# Side-chain changes in a minibinder against pyridoxamine 5'-phosphate oxidase

The target is pyridoxamine 5'-phosphate oxidase from Natrialbaceae.

Target sequence: MRGQLSSADLAAFLEQTAIPIRLACRTPQDNLWMCSLWFRLVTAEAVGDESTGDKAVGDEATANGATADNWRLQCATSASADVVSFLESDPNAAFEVSTNQPPYAGVRGRGTVSIEPDPEKETLRDLLERYLGGTDSQLATTLLAPEREEVTLTLEPAVVYGWDYASRMGDVDDDDQRS

Starting binder: SKYTDEEILYAQFNPSAEIYKEDGKTIVDLKIPVVEDGKIVTHTVKLILTAEEFANIDFDKFIEKYLRQ

Folding the sequences together gives this model.
Amino acid sequence: MRGQLSSADLAAFLEQTAIPIRLACRTPQDNLWMCSLWFRLVTAEAVGDESTGDKAVGDEATANGATADNWRLQCATSASADVVSFLESDPNAAFEVSTNQPPYAGVRGRGTVSIEPDPEKETLRDLLERYLGGTDSQLATTLLAPEREEVTLTLEPAVVYGWDYASRMGDVDDDDQRS
Amino acid sequence: SKYTDEEILYAQFNPSAEIYKEDGKTIVDLKIPVVEDGKIVTHTVKLILTAEEFANIDFDKFIEKYLRQ
């Protein structure tokens, strides 16, 4: 029975899969806001374990998936994007990263989002490498334009869940994996 | 199409929407990011949907069709 996935299984899925995160939050009018963003997985250690680096809440937090012991999800977006103002008003968000074709697998959950300026656009540059394979395309140049002010959104998961229909996450370390 | 495949993929991967109910209909204010004249411009498309239409709509296909037309 392979219903439970470890924190390591979830992190491996998130690192290996360059598909967008879906993020949902509330507007000030209490409407539902949803957006899709590129994301990267980082650890609390990689982000310096500063004032936002709690001591990993994973030993109690989740019923059927790992708490993200040391990992966070980071996105890049314009400082003027609507989602930034909504998350400043209410940092609670739901999220999902999932395949939309077989084999179906994914990670979903909820947590809180912090927002930090990114004047060097370091997060955006990483995401351009991850999703576009570089920073030299016309799209990348447009996104890197100096007049676009960037922020980094950092999602700290509180509760995460994962699923894998046997072909991706449950067997990532076996050599006999065939597709 | 005046958009590259990379730009269409970006729009499919990075849309946003505000979703709410009004007069028994589901309103989706869909925001589609596109490249125009070296800038990211947001095209806003308001969809007014019955509950059945909202449950059945494929937004990735809608965005692709919108940009390729």
């Amino acid at each position: 029975m392979r219903g439970q996935l470890s924190s390591a299984d979830l992190a491996a899925f998130l690192e290996q899969t360059a598909i967008p995160i879906r993020l949902a939050c509330r507007t000030p009018q209490d409407n539902l806001w949803m957006c899709s963003l590129w994301f990267r997985l980082v650890t609390a250690e990689a982000v310096g374990d500063e004032s936002t680096g709690d001591k990993a809440v994973g030993d109690e937090a989740t019923a059927n998936g790992a708490t993200a012991d040391n990992w966070r999800l980071q996105c890049a977006t314009s400082a003027s994007a609507d989602v930034v103002s909504f998350l400043e008003s209410d940092p609670n968000a739901a999220f999902e990263v999932s395949t939309n074709q077989p084999p179906y697998a994914g990670v979903r959950g909820r947590g809180t989002v912090s927002i930090e300026p990114d004047p060097e656009k370091e997060t955006l540059r990483d995401l351009l490498e991850r999703y576009l394979g570089g920073t030299d395309s016309q799209l990348a140049t447009t996104l890197l334009a100096p007049e676009r002010e960037e922020v980094t959104l950092t999602l700290e998961p509180a509760v995460v869940y994962g699923w894998d229909y046997a072909s991706r996450m449950g067997d990532v370390d076996d050599d006999d994996q065939r597709s | 199409s005046k958009y590259t495949d990379e730009e269409i993929l970006y729009a499919q991967f990075n849309p946003s929407a505000e979703i709410y109910k009004e007069d028994g209909k589901t309103i989706v204010d869909l925001k589609i990011p596109v490249v125009e004249d070296g800038k990211i411009v947001t095209h806003t498309v308001k969809l007014i949907l019955t509950a059945e239409e909202f449950a059945n709509i494929d937004f990735d296909k809608f965005i692709e069709k919108y940009l390729r037309q």

All structures and binding effects described here come from computation, not from measurement.

## Ala17 to Pro

Ala17, in the binder's first strand, forms a backbone hydrogen bond with target Met34. The binding prediction for proline here is a loss. The mutant cannot be placed reliably on the target, probably because proline lacks the amide hydrogen used in strand pairing. The starting sequence remains the working design.

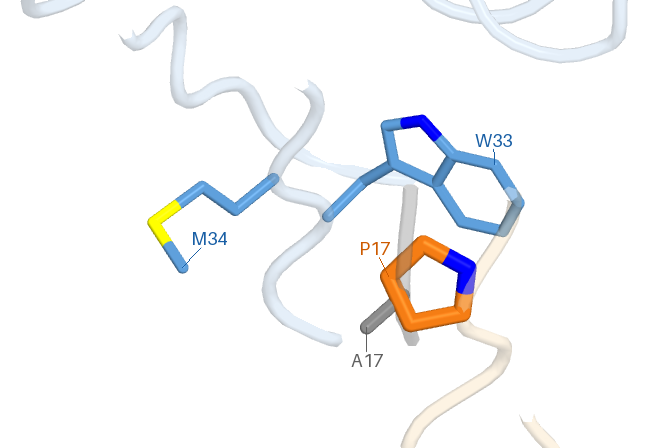
Ala17 to Pro beside target Trp33 and Met34, with the old side chain gray, the new one orange and target residues blue. Here and below, any dashes link polar atoms that lie close in one sampled model; the text goes by what most predictions agree on, which may be fewer bonds.

## Thr42 to Ser

Thr42, in the binder's third strand, has no stable contact with the target. With serine in its place, affinity will probably stay put. Serine makes no stable contact either, and the loss of packing between binder Lys31 and target Trp33 appears tolerable.

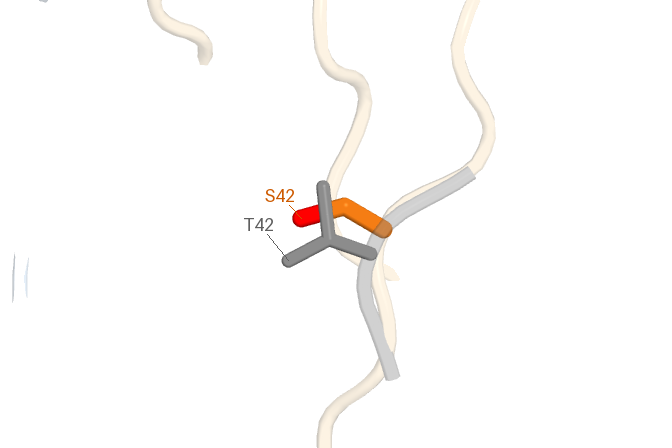
Thr42 to Ser, with no target residue near enough to show.

## Ala17 to Phe

This change puts a ring on the binder position that pairs with the backbone of target Met34. The mutant is expected to match the working design in affinity. Phenylalanine keeps the hydrogen bond and rests against Met34, suggesting room for bulk but little reward for it.

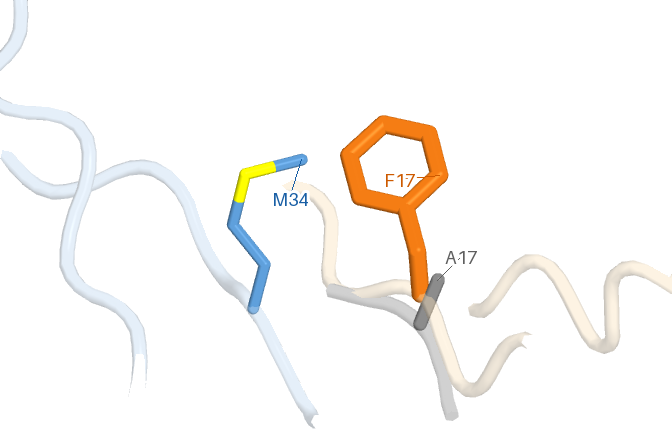
Ala17 to Phe beside target Met34.

## Glu6 to Asp

Glu6, in the binder's first helix, lies against target Leu132 and Leu139. Shortening it to aspartate is predicted to be neutral for binding. Aspartate only grazes the leucines, so this packing probably contributes little.

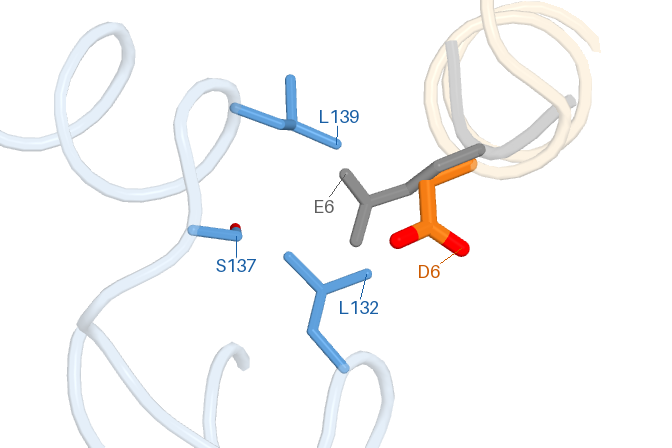
Glu6 to Asp near target Leu132, Ser137 and Leu139.

## Gly38 to Tyr

Gly38, in a binder loop, brushes target Thr142. The computed call for tyrosine is no change in binding. The ring meets target Gln138 and Thr141, and binder Val35 reaches target Leu139. However, binder Lys31 and Ile40 lose their packing against target Trp33 and Thr142, respectively, which may cancel any benefit.

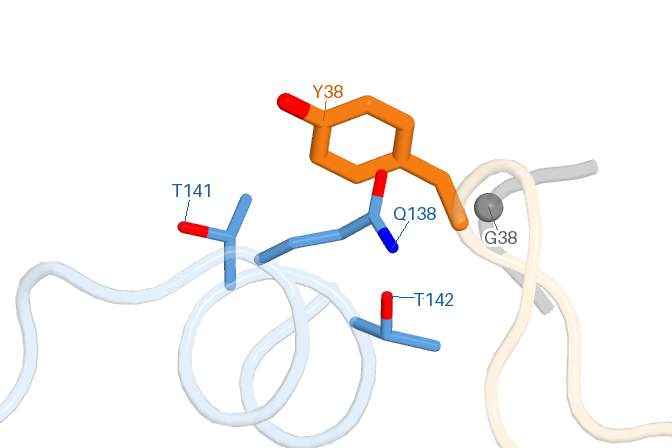
Gly38 to Tyr near target Gln138, Thr141 and Thr142.

## Glu6 to Tyr and Lys31 to Glu

Binder Glu6 touches target Leu132 and Leu139, while Lys31, in the second strand, lies on target Trp33 and forms a salt bridge with target Asp82. With both changes, affinity is expected to decrease. No dependable binding arrangement emerges. Glutamate may repel Asp82, or tyrosine may crowd the leucines, but the effects cannot be separated.

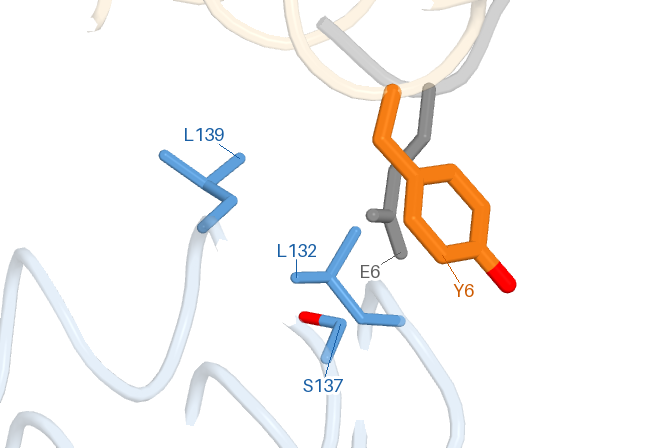
Glu6 to Tyr near target Leu132, Ser137 and Leu139.

## Ile19 to Gln

Ile19, in the binder's first strand, shares a backbone hydrogen bond with target Leu32. After the change to glutamine, modelled affinity is on a par with the working design. Gln19 only skims Leu32, and binder Tyr20 and Lys31 lose packing against target Asn31 and Trp33. This end of the strand seems to tolerate loosening.

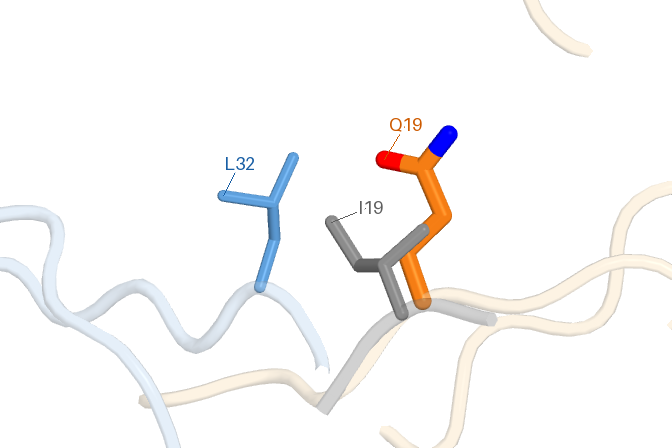
Ile19 to Gln beside target Leu32.

## Pro15 to Ala

Pro15, in the loop before the binder's first strand, rests on target Ser36 and hydrogen-bonds to it, backbone to backbone. Alanine is computed to be neutral for binding. The bond survives without the packing, suggesting that the proline ring is dispensable.

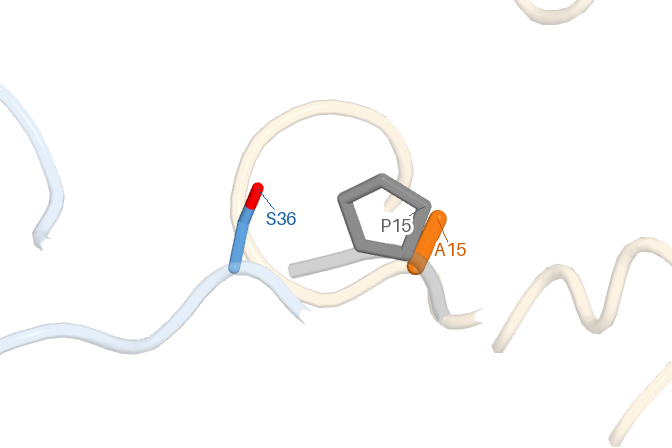
Pro15 to Ala beside target Ser36.

## Phe13 to Gln and Thr26 to Val

Phe13, in the binder's first helix, sits against target Pro20 and Trp38; Thr26, in its second strand, makes no lasting target contact. The binding prediction for the pair is a large gain, and this mutant becomes the working design.

Gln13 stays against Pro20 and hydrogen-bonds to Trp38, while binder Ile19 gains contact with target Met34. Val26 remains off the interface. A polar partner may suit Trp38, and valine, which favors strands, may steady the fold, but neither change is tested alone.

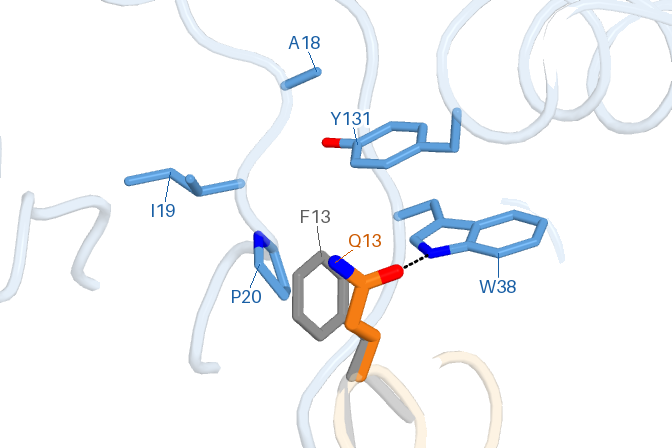
Phe13 to Gln among target Ala18, Ile19, Pro20, Trp38 and Tyr131.

## Ala17 to Leu and Glu18 to Ala

Binder Ala17 pairs with target Met34, and its neighbor Glu18 touches target Thr27, Asn31 and Trp33, hydrogen-bonding to Asn31. With both replaced, predicted affinity falls sharply. The mutant has no trustworthy position on the target. Since position 17 tolerates phenylalanine in the starting design, removing the glutamate is the likelier cause, although leucine may contribute.

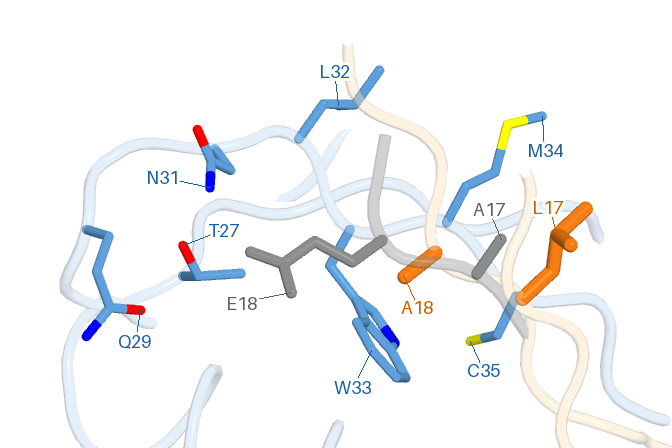
Ala17 to Leu and Glu18 to Ala, overlaid on the working design's pose, near target Thr27, Asn31, Trp33 and Met34.

## Asn14 to Val

Asn14, in the loop after the binder's first helix, lightly touches target Ser36, Leu37 and Trp38. With valine, the binder is expected to show a large loss in affinity relative to the working design. Those light contacts persist, binder Gln13 gains packing against Trp38, and binder Glu6 leaves target Leu132. These shifts hardly explain the result; branched valine may disfavor a loop shape that asparagine allows.

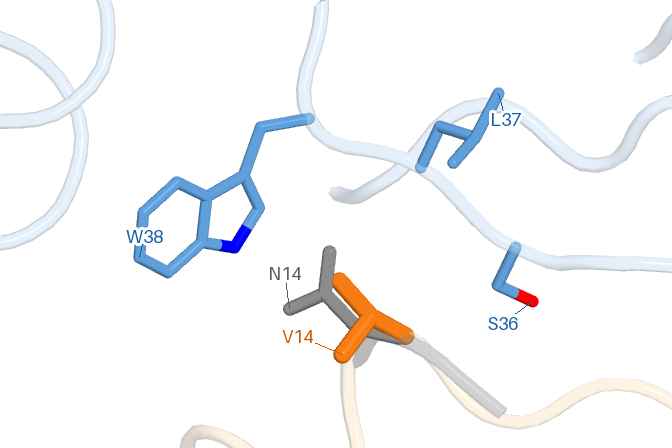
Asn14 to Val near target Ser36, Leu37 and Trp38.

## Tyr10 to Trp and Ala17 to Val

Tyr10, in the binder's first helix, lies against target Trp38, Leu139 and Leu143, while binder Ala17 pairs with target Met34. Together the changes are predicted to be unfavorable for binding. Both positions keep their contacts, and Val17 settles against Met34 as binder Ile19 loses it. Tryptophan may fit the hydrophobic patch less well, or valine may displace Ile19, but the cause is unresolved.

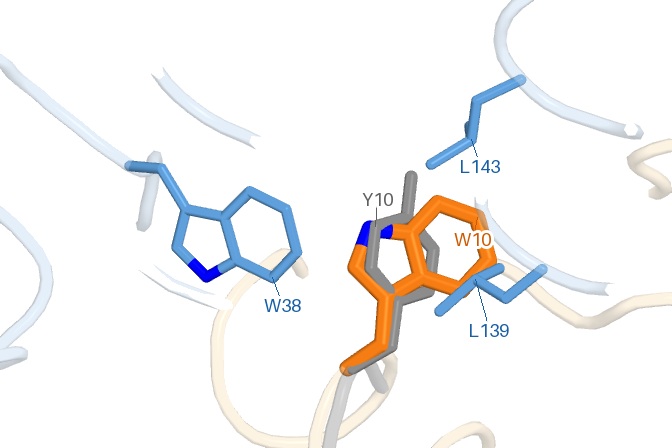
Tyr10 to Trp near target Trp38, Leu139 and Leu143.

## Asp60 to Asn

Asp60, in the binder's third helix, makes glancing contact with target Asn100. The computed call for asparagine is a gain in binding, and the change is carried forward. Asn60 has no persistent target contact, though binder Gln13 gains a backbone hydrogen bond to target Ser36. Removing a negative charge may help against this acidic target, but the local contacts offer no explanation.

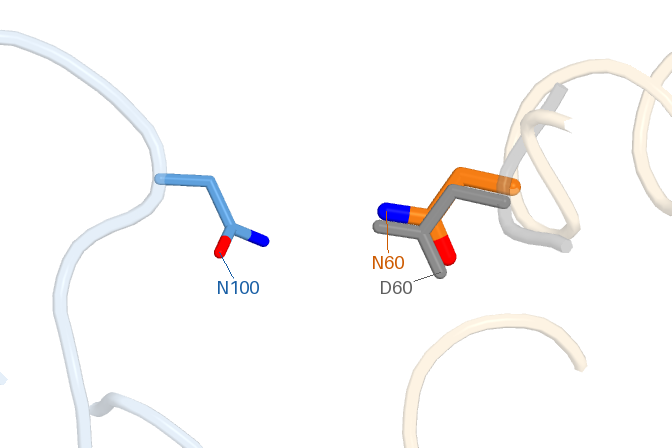
Asp60 to Asn near target Asn100.

## Pro15 to Phe

Binder Pro15 meets target Ser36 through packing and a backbone hydrogen bond. With phenylalanine here, affinity is expected to increase, and the change joins the working design.

Phe15 keeps both interactions and extends to target Arg22 and Met34. Binder Phe59 replaces binder Ile19 against Met34, binder Gln13 bonds to the backbone of target Leu37, and binder Tyr20 meets target Asn31. Given the neutral prediction for alanine, the gain plausibly comes from an aromatic ring covering surface that small residues cannot reach.

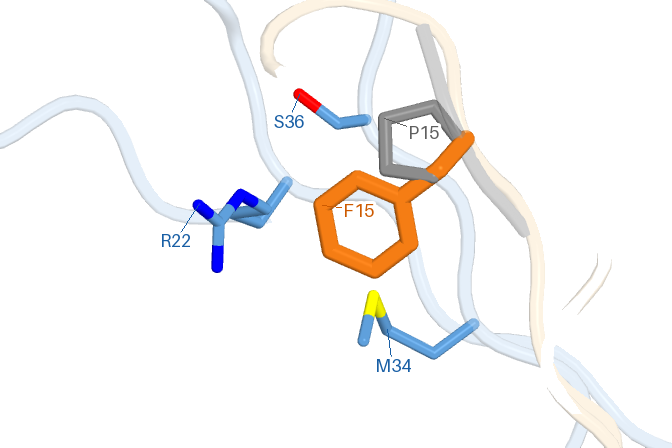
Pro15 to Phe near target Arg22, Met34 and Ser36.

## Phe15 to Trp

Binder Phe15 lies across target Arg22, Met34 and Ser36. After enlargement to tryptophan, predicted affinity is level with the working design, which keeps phenylalanine. Trp15 makes the same contacts, but binder Phe59 loses Met34, so the larger ring seems to add nothing overall.

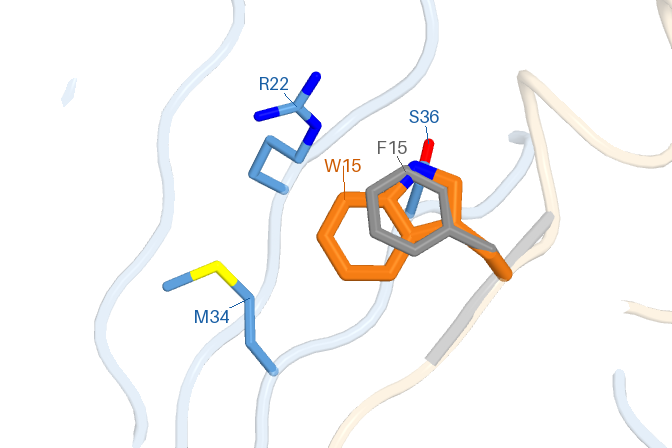
Phe15 to Trp near target Arg22, Met34 and Ser36.

## Phe13 to Gln, Pro15 to Phe, Thr26 to Val and Asp60 to Asn together

The best design carries these four changes. Its interface is modelled with confidence, and its predicted binding is far better than that of the starting binder.

Final binder: SKYTDEEILYAQQNFSAEIYKEDGKVIVDLKIPVVEDGKIVTHTVKLILTAEEFANIDFNKFIEKYLRQ

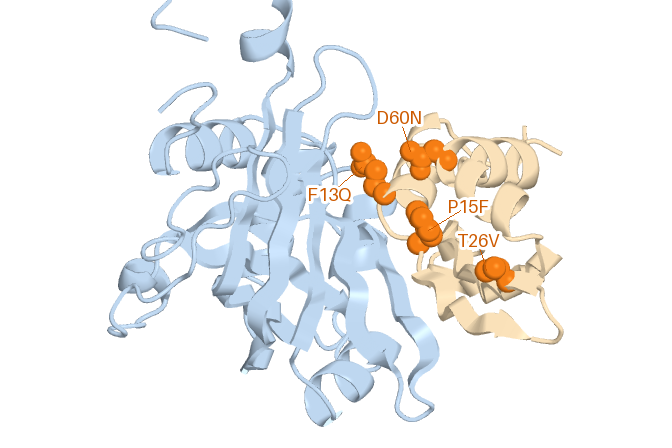
The final complex, with the target pale blue, the binder pale orange and the changed side chains as orange spheres.

The predictions favor a binder whose backbone at positions 13, 15, 17 and 19 pairs with target Leu37, Ser36, Met34 and Leu32. Along this stretch they favor an aromatic ring at 15 over target Arg22 and Met34, asparagine retained at 14, and probably glutamate at 18 facing target Asn31. Binder Tyr10 covers the hydrophobic patch of target Trp38, Leu139 and Leu143. Glutamine at 13, bonded to Trp38, is favored jointly with valine at 26, and asparagine is preferred to aspartate at 60.

The predictions argue against binder proline at 17 and valine at 14, and against the pairs Tyr6 with Glu31, Leu17 with Ala18, and Trp10 with Val17. Extra contact is not sufficient: aromatic rings at binder positions 17 and 38 reach the target without improving predicted binding.